# Side-chain substitutions in a minibinder against a Cro/C1-type HTH protein

The target is a Cro/C1-type HTH DNA-binding domain-containing protein.

Target sequence: MDGMDIKIAISLNKLLVASKIFKKIDDKLDPIATSYNKIALDADIRKATVSDTFNSKSIPRSTTLILIVEAMGYKLYDFAKIYDSITNDEILEFEKSITKH

Starting binder sequence: MKKRLITQLRLLLVDPKKSPEEAKEVAEEIIEEDPEDEEENERIRRLVNSKNAEKDMEEIVRLLLRKIRRMQ

Here is the predicted structure of the unmutated complex.
Amino acid sequence: MDGMDIKIAISLNKLLVASKIFKKIDDKLDPIATSYNKIALDADIRKATVSDTFNSKSIPRSTTLILIVEAMGYKLYDFAKIYDSITNDEILEFEKSITKH
Amino acid sequence: MKKRLITQLRLLLVDPKKSPEEAKEVAEEIIEEDPEDEEENERIRRLVNSKNAEKDMEEIVRLLLRKIRRMQ
């Protein structure tokens, strides 16, 4: 199952970054979760679980993944499309940015 | 419903290098719903069809979001 935790982390980080940019463009709208704390609160899961998932320290349960995605205001298929698009170069770049292990 | 369109705009920001074609589609959908401001429509079309669309994606999103807000 090589790199699945990394691809999940990359996909979630891309969604979170997009949400942060969007909130800067329009700060008056939807309560969009742009932090691990807010995601954890909205998903009713521990912040450590959110952090570990975003940093590829663990593979989340399917229900946890779905809750995180929905807490950010996306649908599961939005995540899936990004996940399927992740390239090997992106995996290598992510690994370098987070120091191995 | 306009919430899904707003989500689609956020998704354009995920990977600006890969989103210009999606931006063209979303832009035409939104223009169809709010077609009256021809200057605004022409500017949006120019931006999404330009070779610099990837660099202009935040401005494209800003313009399209402004259209969506008038739909309410």

All structures and binding outcomes here are computational predictions, and none has been measured.

## Step 1: I6L, R10S, L13I and E58D

Together, I6L, R10S, L13I and E58D are predicted to weaken binding greatly. In the starting binder, helix 1 residues I6, R10 and L13 surround target F22, with R10 also hydrogen-bonding to the target's G73 backbone. E58, in helix 4, lies against target I21 and I25. The variant cannot be placed reliably, so its contacts are unknown. The starting design remains the template, the best design so far, on which the next step builds.

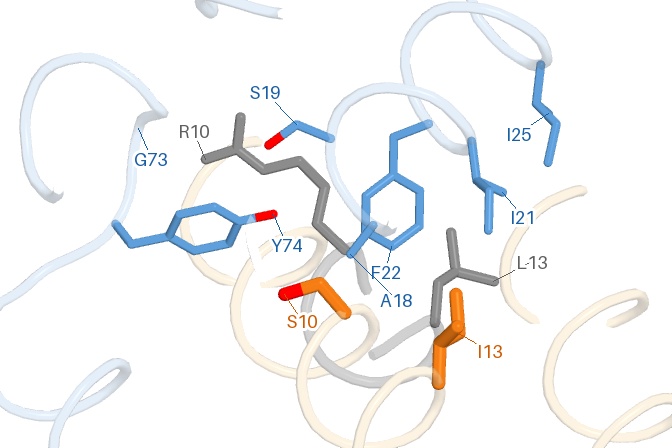
R10S and L13I near target A18, I21, F22 and Y74, with old side chains in gray, new ones in orange and target residues in blue. Only one of the repeated predictions is pictured each time, with dashes for its possible hydrogen bonds; the text follows the consensus of the predictions, so the two can differ.

## Step 2: P20I

If the binder is given P20I, it is expected to bind the target better. Position 20, in helix 2, makes no lasting target contact with either side chain. Elsewhere, binder R10 gains a contact with target S19 and a hydrogen bond to Y74, while binder T7 loses Y74. Replacing proline might steady the helix, but the contacts do not establish a cause. P20I enters the template.

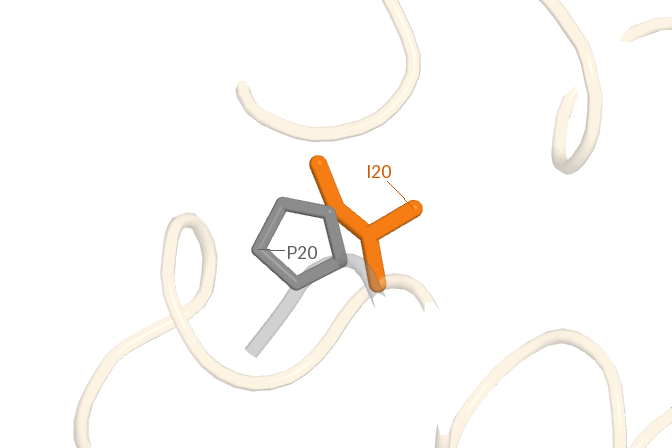
P20I, with no target residue near enough to draw.

## Step 3: R10N, E22I, E58Q and R69Q

With R10N, E22I, E58Q and R69Q, predicted affinity worsens sharply. The shorter N10 keeps target F22 and Y74 but loses S19, I32 and the G73 backbone bond. In helix 4, Q69 trades a salt bridge with target D26 for a hydrogen bond and leaves L29. Q58 retains its neighbours, and binder position 22 stays off the interface. Losing the arginines plausibly accounts for the decline, and the template is unchanged.

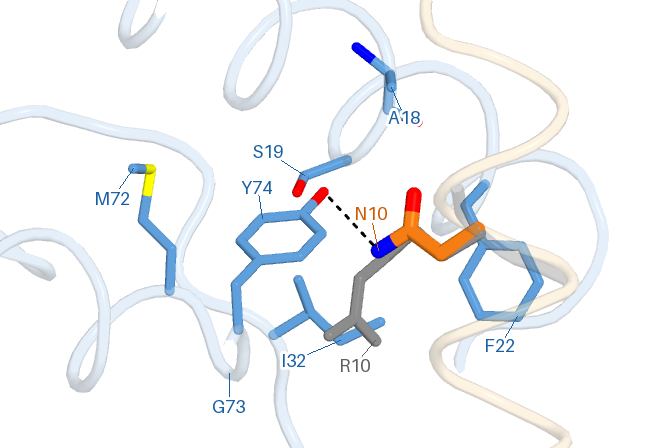
R10N near target S19, F22, I32, G73 and Y74.

## Step 4: R10Y

R10Y seems to diminish predicted affinity greatly, and no dependable binding geometry emerges. Arginine lays a flexible chain against target F22, I32 and Y74 while donating a hydrogen bond to the G73 backbone. A rigid, neutral tyrosine probably cannot combine those roles. The template keeps R10.

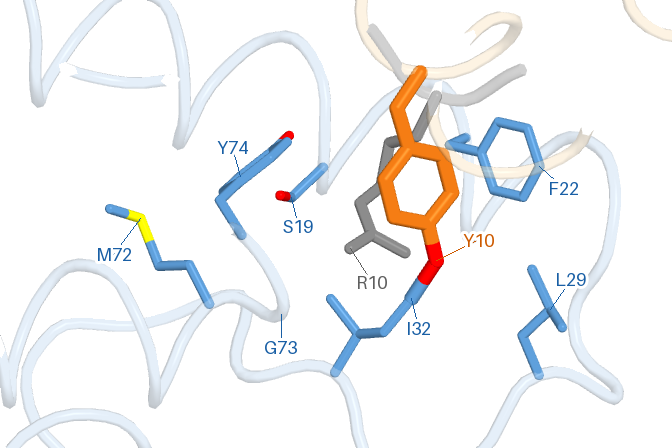
R10Y near target F22, I32, G73 and Y74.

## Step 5: E32K, E39A, L65T and R66K

The combination of E32K, E39A, L65T and R66K is predicted to improve binding. Only position 65, in helix 4, touches the target steadily: leucine rests on F22, whereas the smaller, polar threonine meets D26 and L29. Binder R10 gives up S19 and its hydrogen bond to Y74. Removing the glutamates also makes the binder more positive, which could suit the target's nearby aspartates, but no substitution can be credited individually. All four join the template.

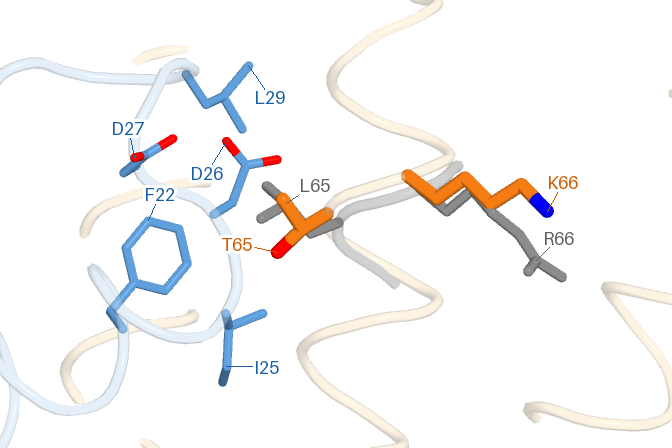
L65T and R66K near target F22, D26 and L29.

## Step 6: L9E, L11S, E58N and R69I

Given L9E, L11S, E58N and R69I, the binder is predicted to bind much worse. It settles in a different orientation, with I69 against target N13 and F94 instead of D26 and L29. In helix 1, S11 loses leucine's contacts with target Y74 and D78 and only grazes F22, as position 9 does before and after. N58 leaves target I21. Removing both hydrophobic packing and a salt bridge may unseat the binder. The template stands.

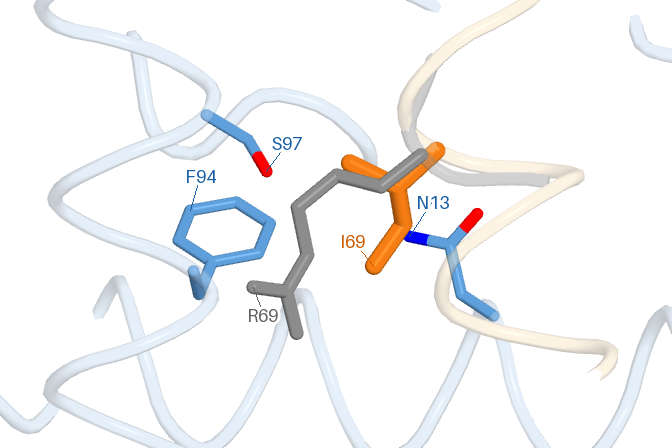
R69I near target N13, F94 and S97, with the old binder overlaid on the new pose.

## Step 7: I6Y, L13F, V61G and R69H

After I6Y, L13F, V61G and R69H, computed affinity falls steeply. F13 exchanges target F22 for I25, and G61, in helix 4, loses F22 and only brushes I25. Y6 keeps target F22 and L29 but loses D30, while H69 replaces the D26 salt bridge with a hydrogen bond. Binder L9 moves against F22, yet this may be poor compensation for the packing lost around that ring. None is carried forward.

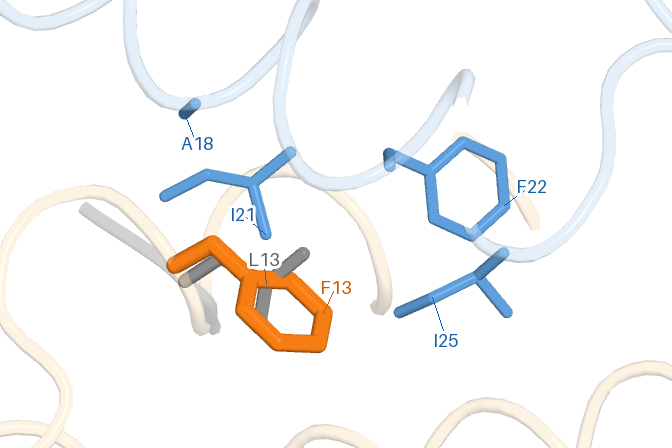
L13F near target A18, I21, F22 and I25.

## Step 8: I6M, L11F, E22M and E58L

I6M, L11F, E22M and E58L together seem to diminish predicted affinity markedly. The bulkier F11 leaves target Y74 and spreads across L15, D78, K81 and I82. M6 loses target D30, L58 shifts from I21 to I25, and M22 just reaches K81. The added hydrophobic surface may not replace the original fit, though the cause is not isolated. The template stays as it is.

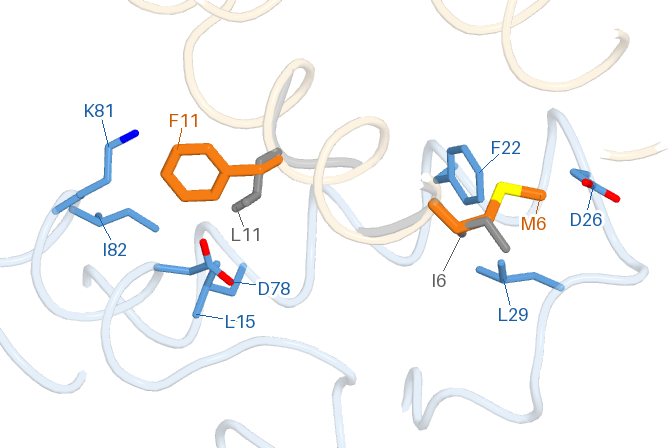
L11F and I6M near target L15, F22, L29, D78 and I82.

## Step 9: V61D

V61D is predicted to weaken binding severely, leaving the binder's placement uncertain. Valine sits against the nonpolar target residues F22 and I25. Aspartate would bury a charge there, close to the like-charged target D26, so the position probably needs a hydrophobic side chain. The template retains V61.

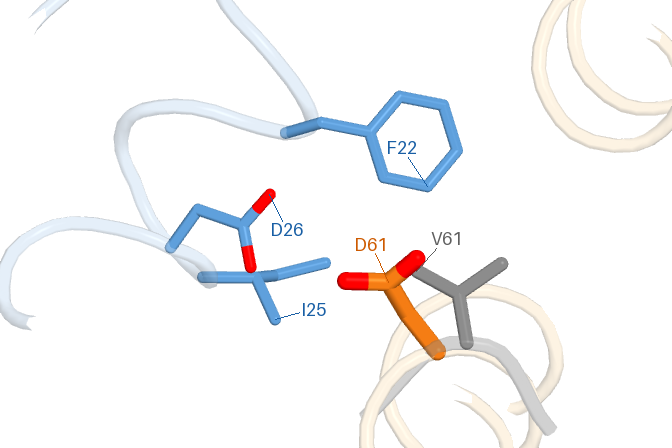
V61D near target F22, I25 and D26.

## Step 10: R4K, R10S, L11A and L13H

If the binder receives R4K, R10S, L11A and L13H, it is expected to bind far worse. All four lie in helix 1, and the variant yields no trustworthy arrangement. R4 has no stable target contact in this template, but R10 now forms a salt bridge with target D30. Shortening R10 and L11, and putting a polar histidine against target A18, I21 and F22, probably strips away much of the helix's grip. The set is dropped.

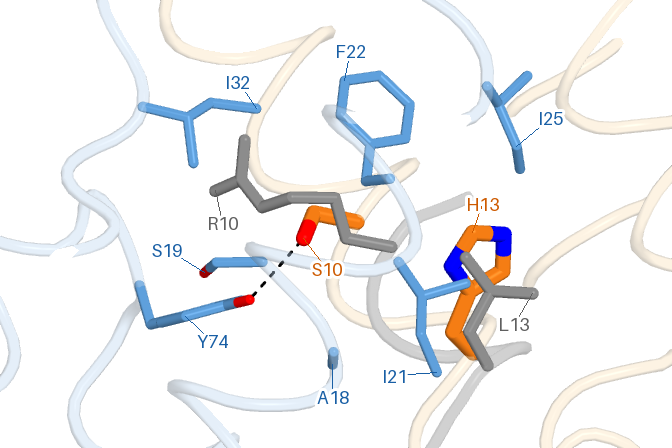
R10S and L13H near target A18, I21, F22 and Y74.

## Step 11: R10W

For R10W, predicted affinity worsens. Tryptophan covers target A18, F22, L29, I32, G73 and Y74 and hydrogen-bonds to Y74, while binder D15 gains a salt bridge with target K14. However, arginine's D30 salt bridge and G73 backbone bond disappear, and binder I6 loses target L29 and D30. Broader packing apparently does not repay these losses. R10 stays in the template.

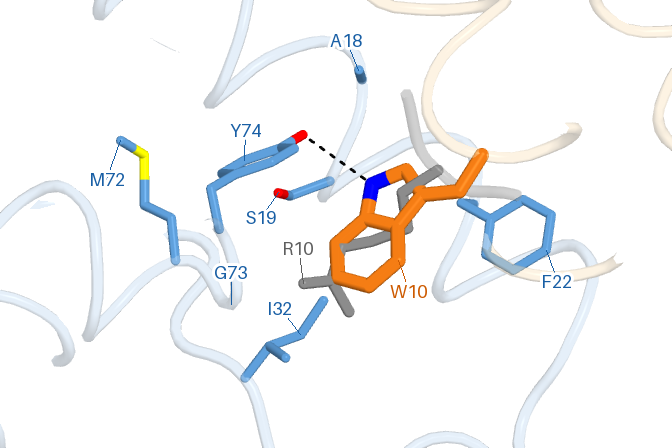
R10W near target A18, F22, I32, G73 and Y74.

## Step 12: R4E, L9I, R10A and L11F

R4E, L9I, R10A and L11F seem to lower predicted affinity. A10 retains only target F22, while E4 and I9 make no persistent contact. F11 keeps target Y74 and D78 and adds L15 and I82, and binder E22 forms a salt bridge with target K81. These gains may cushion the loss of R10, but the template is still preferred.

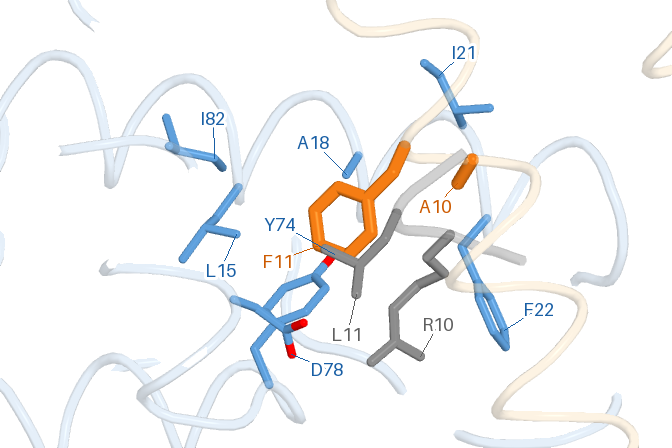
R10A and L11F near target L15, F22, Y74, D78 and I82.

## Step 13: I6L, T7D, R10A and R69Y

Combining I6L, T7D, R10A and R69Y is expected to weaken binding greatly. L6 and A10 each touch only target F22, and D7 loses threonine's faint contacts with G73, Y74 and D78. Y69 hydrogen-bonds to target D26 but leaves L29. The salt bridges to D26 and D30 are gone, and the added negative charge probably suits this acidic neighbourhood poorly. The template is kept.

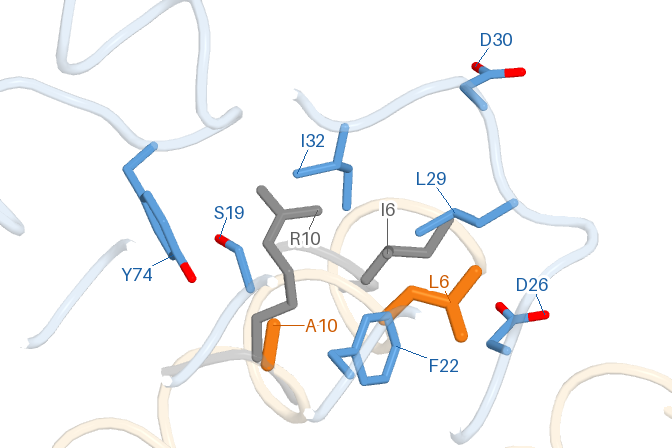
R10A and I6L near target F22, L29, D30 and Y74.

## Step 14: D34Q, E40T, E58Q and V61I

Given D34Q, E40T, E58Q and V61I, the binder is predicted to bind better. Q58 adds target I25 to its I21 contact, the slightly larger I61 keeps F22 and I25, and binder T65 now reaches F22. Q34, in a loop, and T40, in helix 3, stay clear of the target. Fuller packing and less negative charge are both plausible causes. E58Q also appears in the unfavorable set of step 3, so its own contribution is unresolved. All four enter the template.

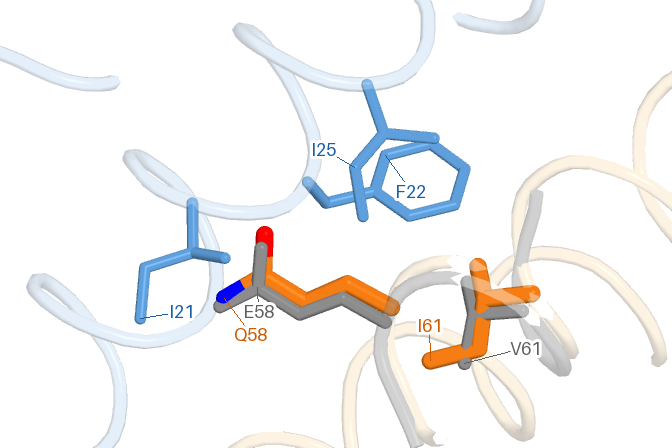
V61I and E58Q near target I21, F22 and I25.

## Step 15: L11R

With L11R, modelled affinity drops sharply. Arginine keeps leucine's contacts with target Y74 and D78, and adds a hydrogen bond to Y77 and a salt bridge with D78. The contacts alone do not explain the result, although pulling a charged group out of water can cost more than its new bonds return. The template keeps L11.

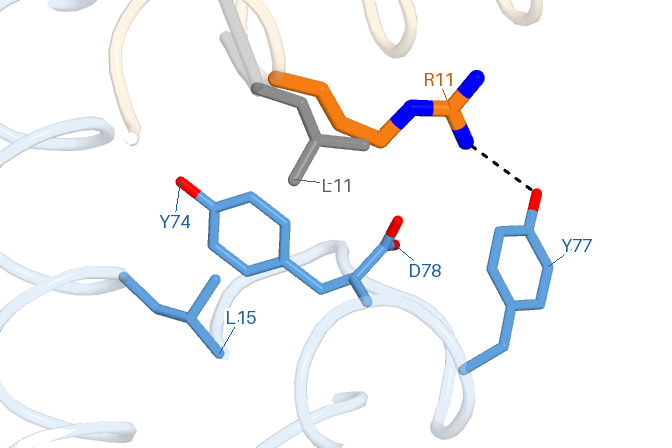
L11R near target L15, Y74, Y77 and D78.

## Step 16: R10Y, L13R, Q58F and R62V

R10Y, L13R, Q58F and R62V seem to diminish predicted affinity greatly, and the binder's position cannot be resolved. R10Y is already unfavorable alone in step 4. L13R would also put a charge against target A18, I21 and F22, while F58 and V62 reshape the part of helix 4 that meets target I25. The template does not change.

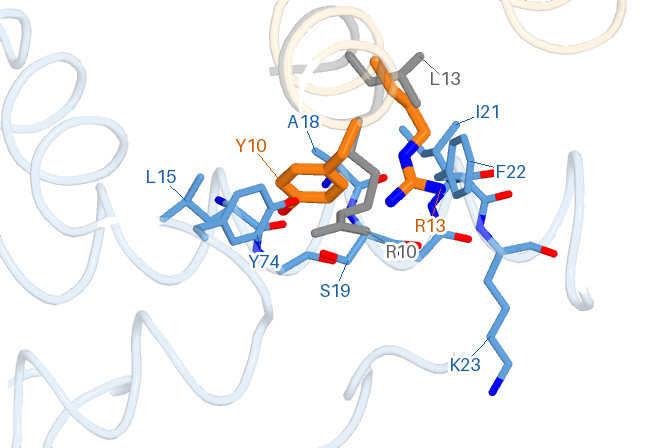
R10Y and L13R near target A18, I21, F22 and Y74, with the variant overlaid on the earlier design's pose.

## The resulting design

The best design is the template from step 14, carrying P20I, E32K, D34Q, E39A, E40T, E58Q, V61I, L65T and R66K. It is predicted to bind far better than the starting design, and its interface is modelled with confidence.

Final binder sequence: MKKRLITQLRLLLVDPKKSIEEAKEVAEEIIKEQPEDEATNERIRRLVNSKNAEKDMQEIIRLLTKKIRRMQ

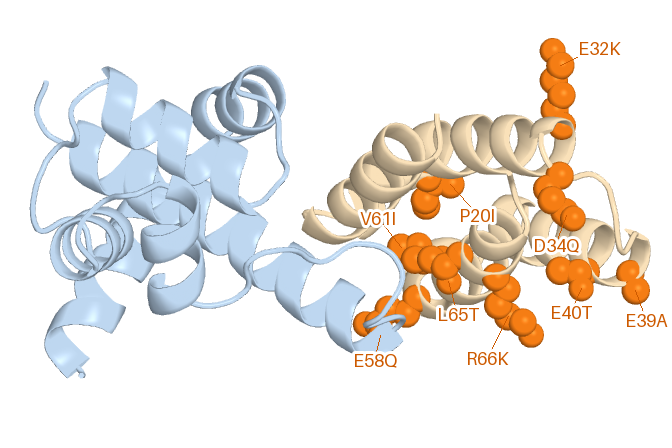
The final complex, with the target in pale blue, the binder in pale orange and side chains that differ from the start as orange spheres.

## What this target wants from a binder

The predictions favor binder helices 1 and 4 closing around target F22 and its hydrophobic neighbours. Aliphatic side chains suit this core: binder I6, L13 and I61 meet F22, L11 rests on Y74 and D78, and V14 reaches I82. Binder Q58 and R62 border target I25, while T65 and I68 cover L29.

They also favor positive charges facing the target's acidic loop, with binder K3 and R10 paired to D30 and R69 to D26. The evidence is strongest for R10, which combines packing, a salt bridge and a backbone hydrogen bond. Every variant replacing it is predicted to fare worse. Support for I6, L13 and R69 comes only from grouped substitutions.

The predictions argue against aromatic replacements at binder position 10, arginine at 11 and aspartate at 61. More contacts alone are no guarantee of a gain. The favorable steps leave helix 1 intact, make modest changes in helix 4 or alter positions away from the interface, including several acidic ones.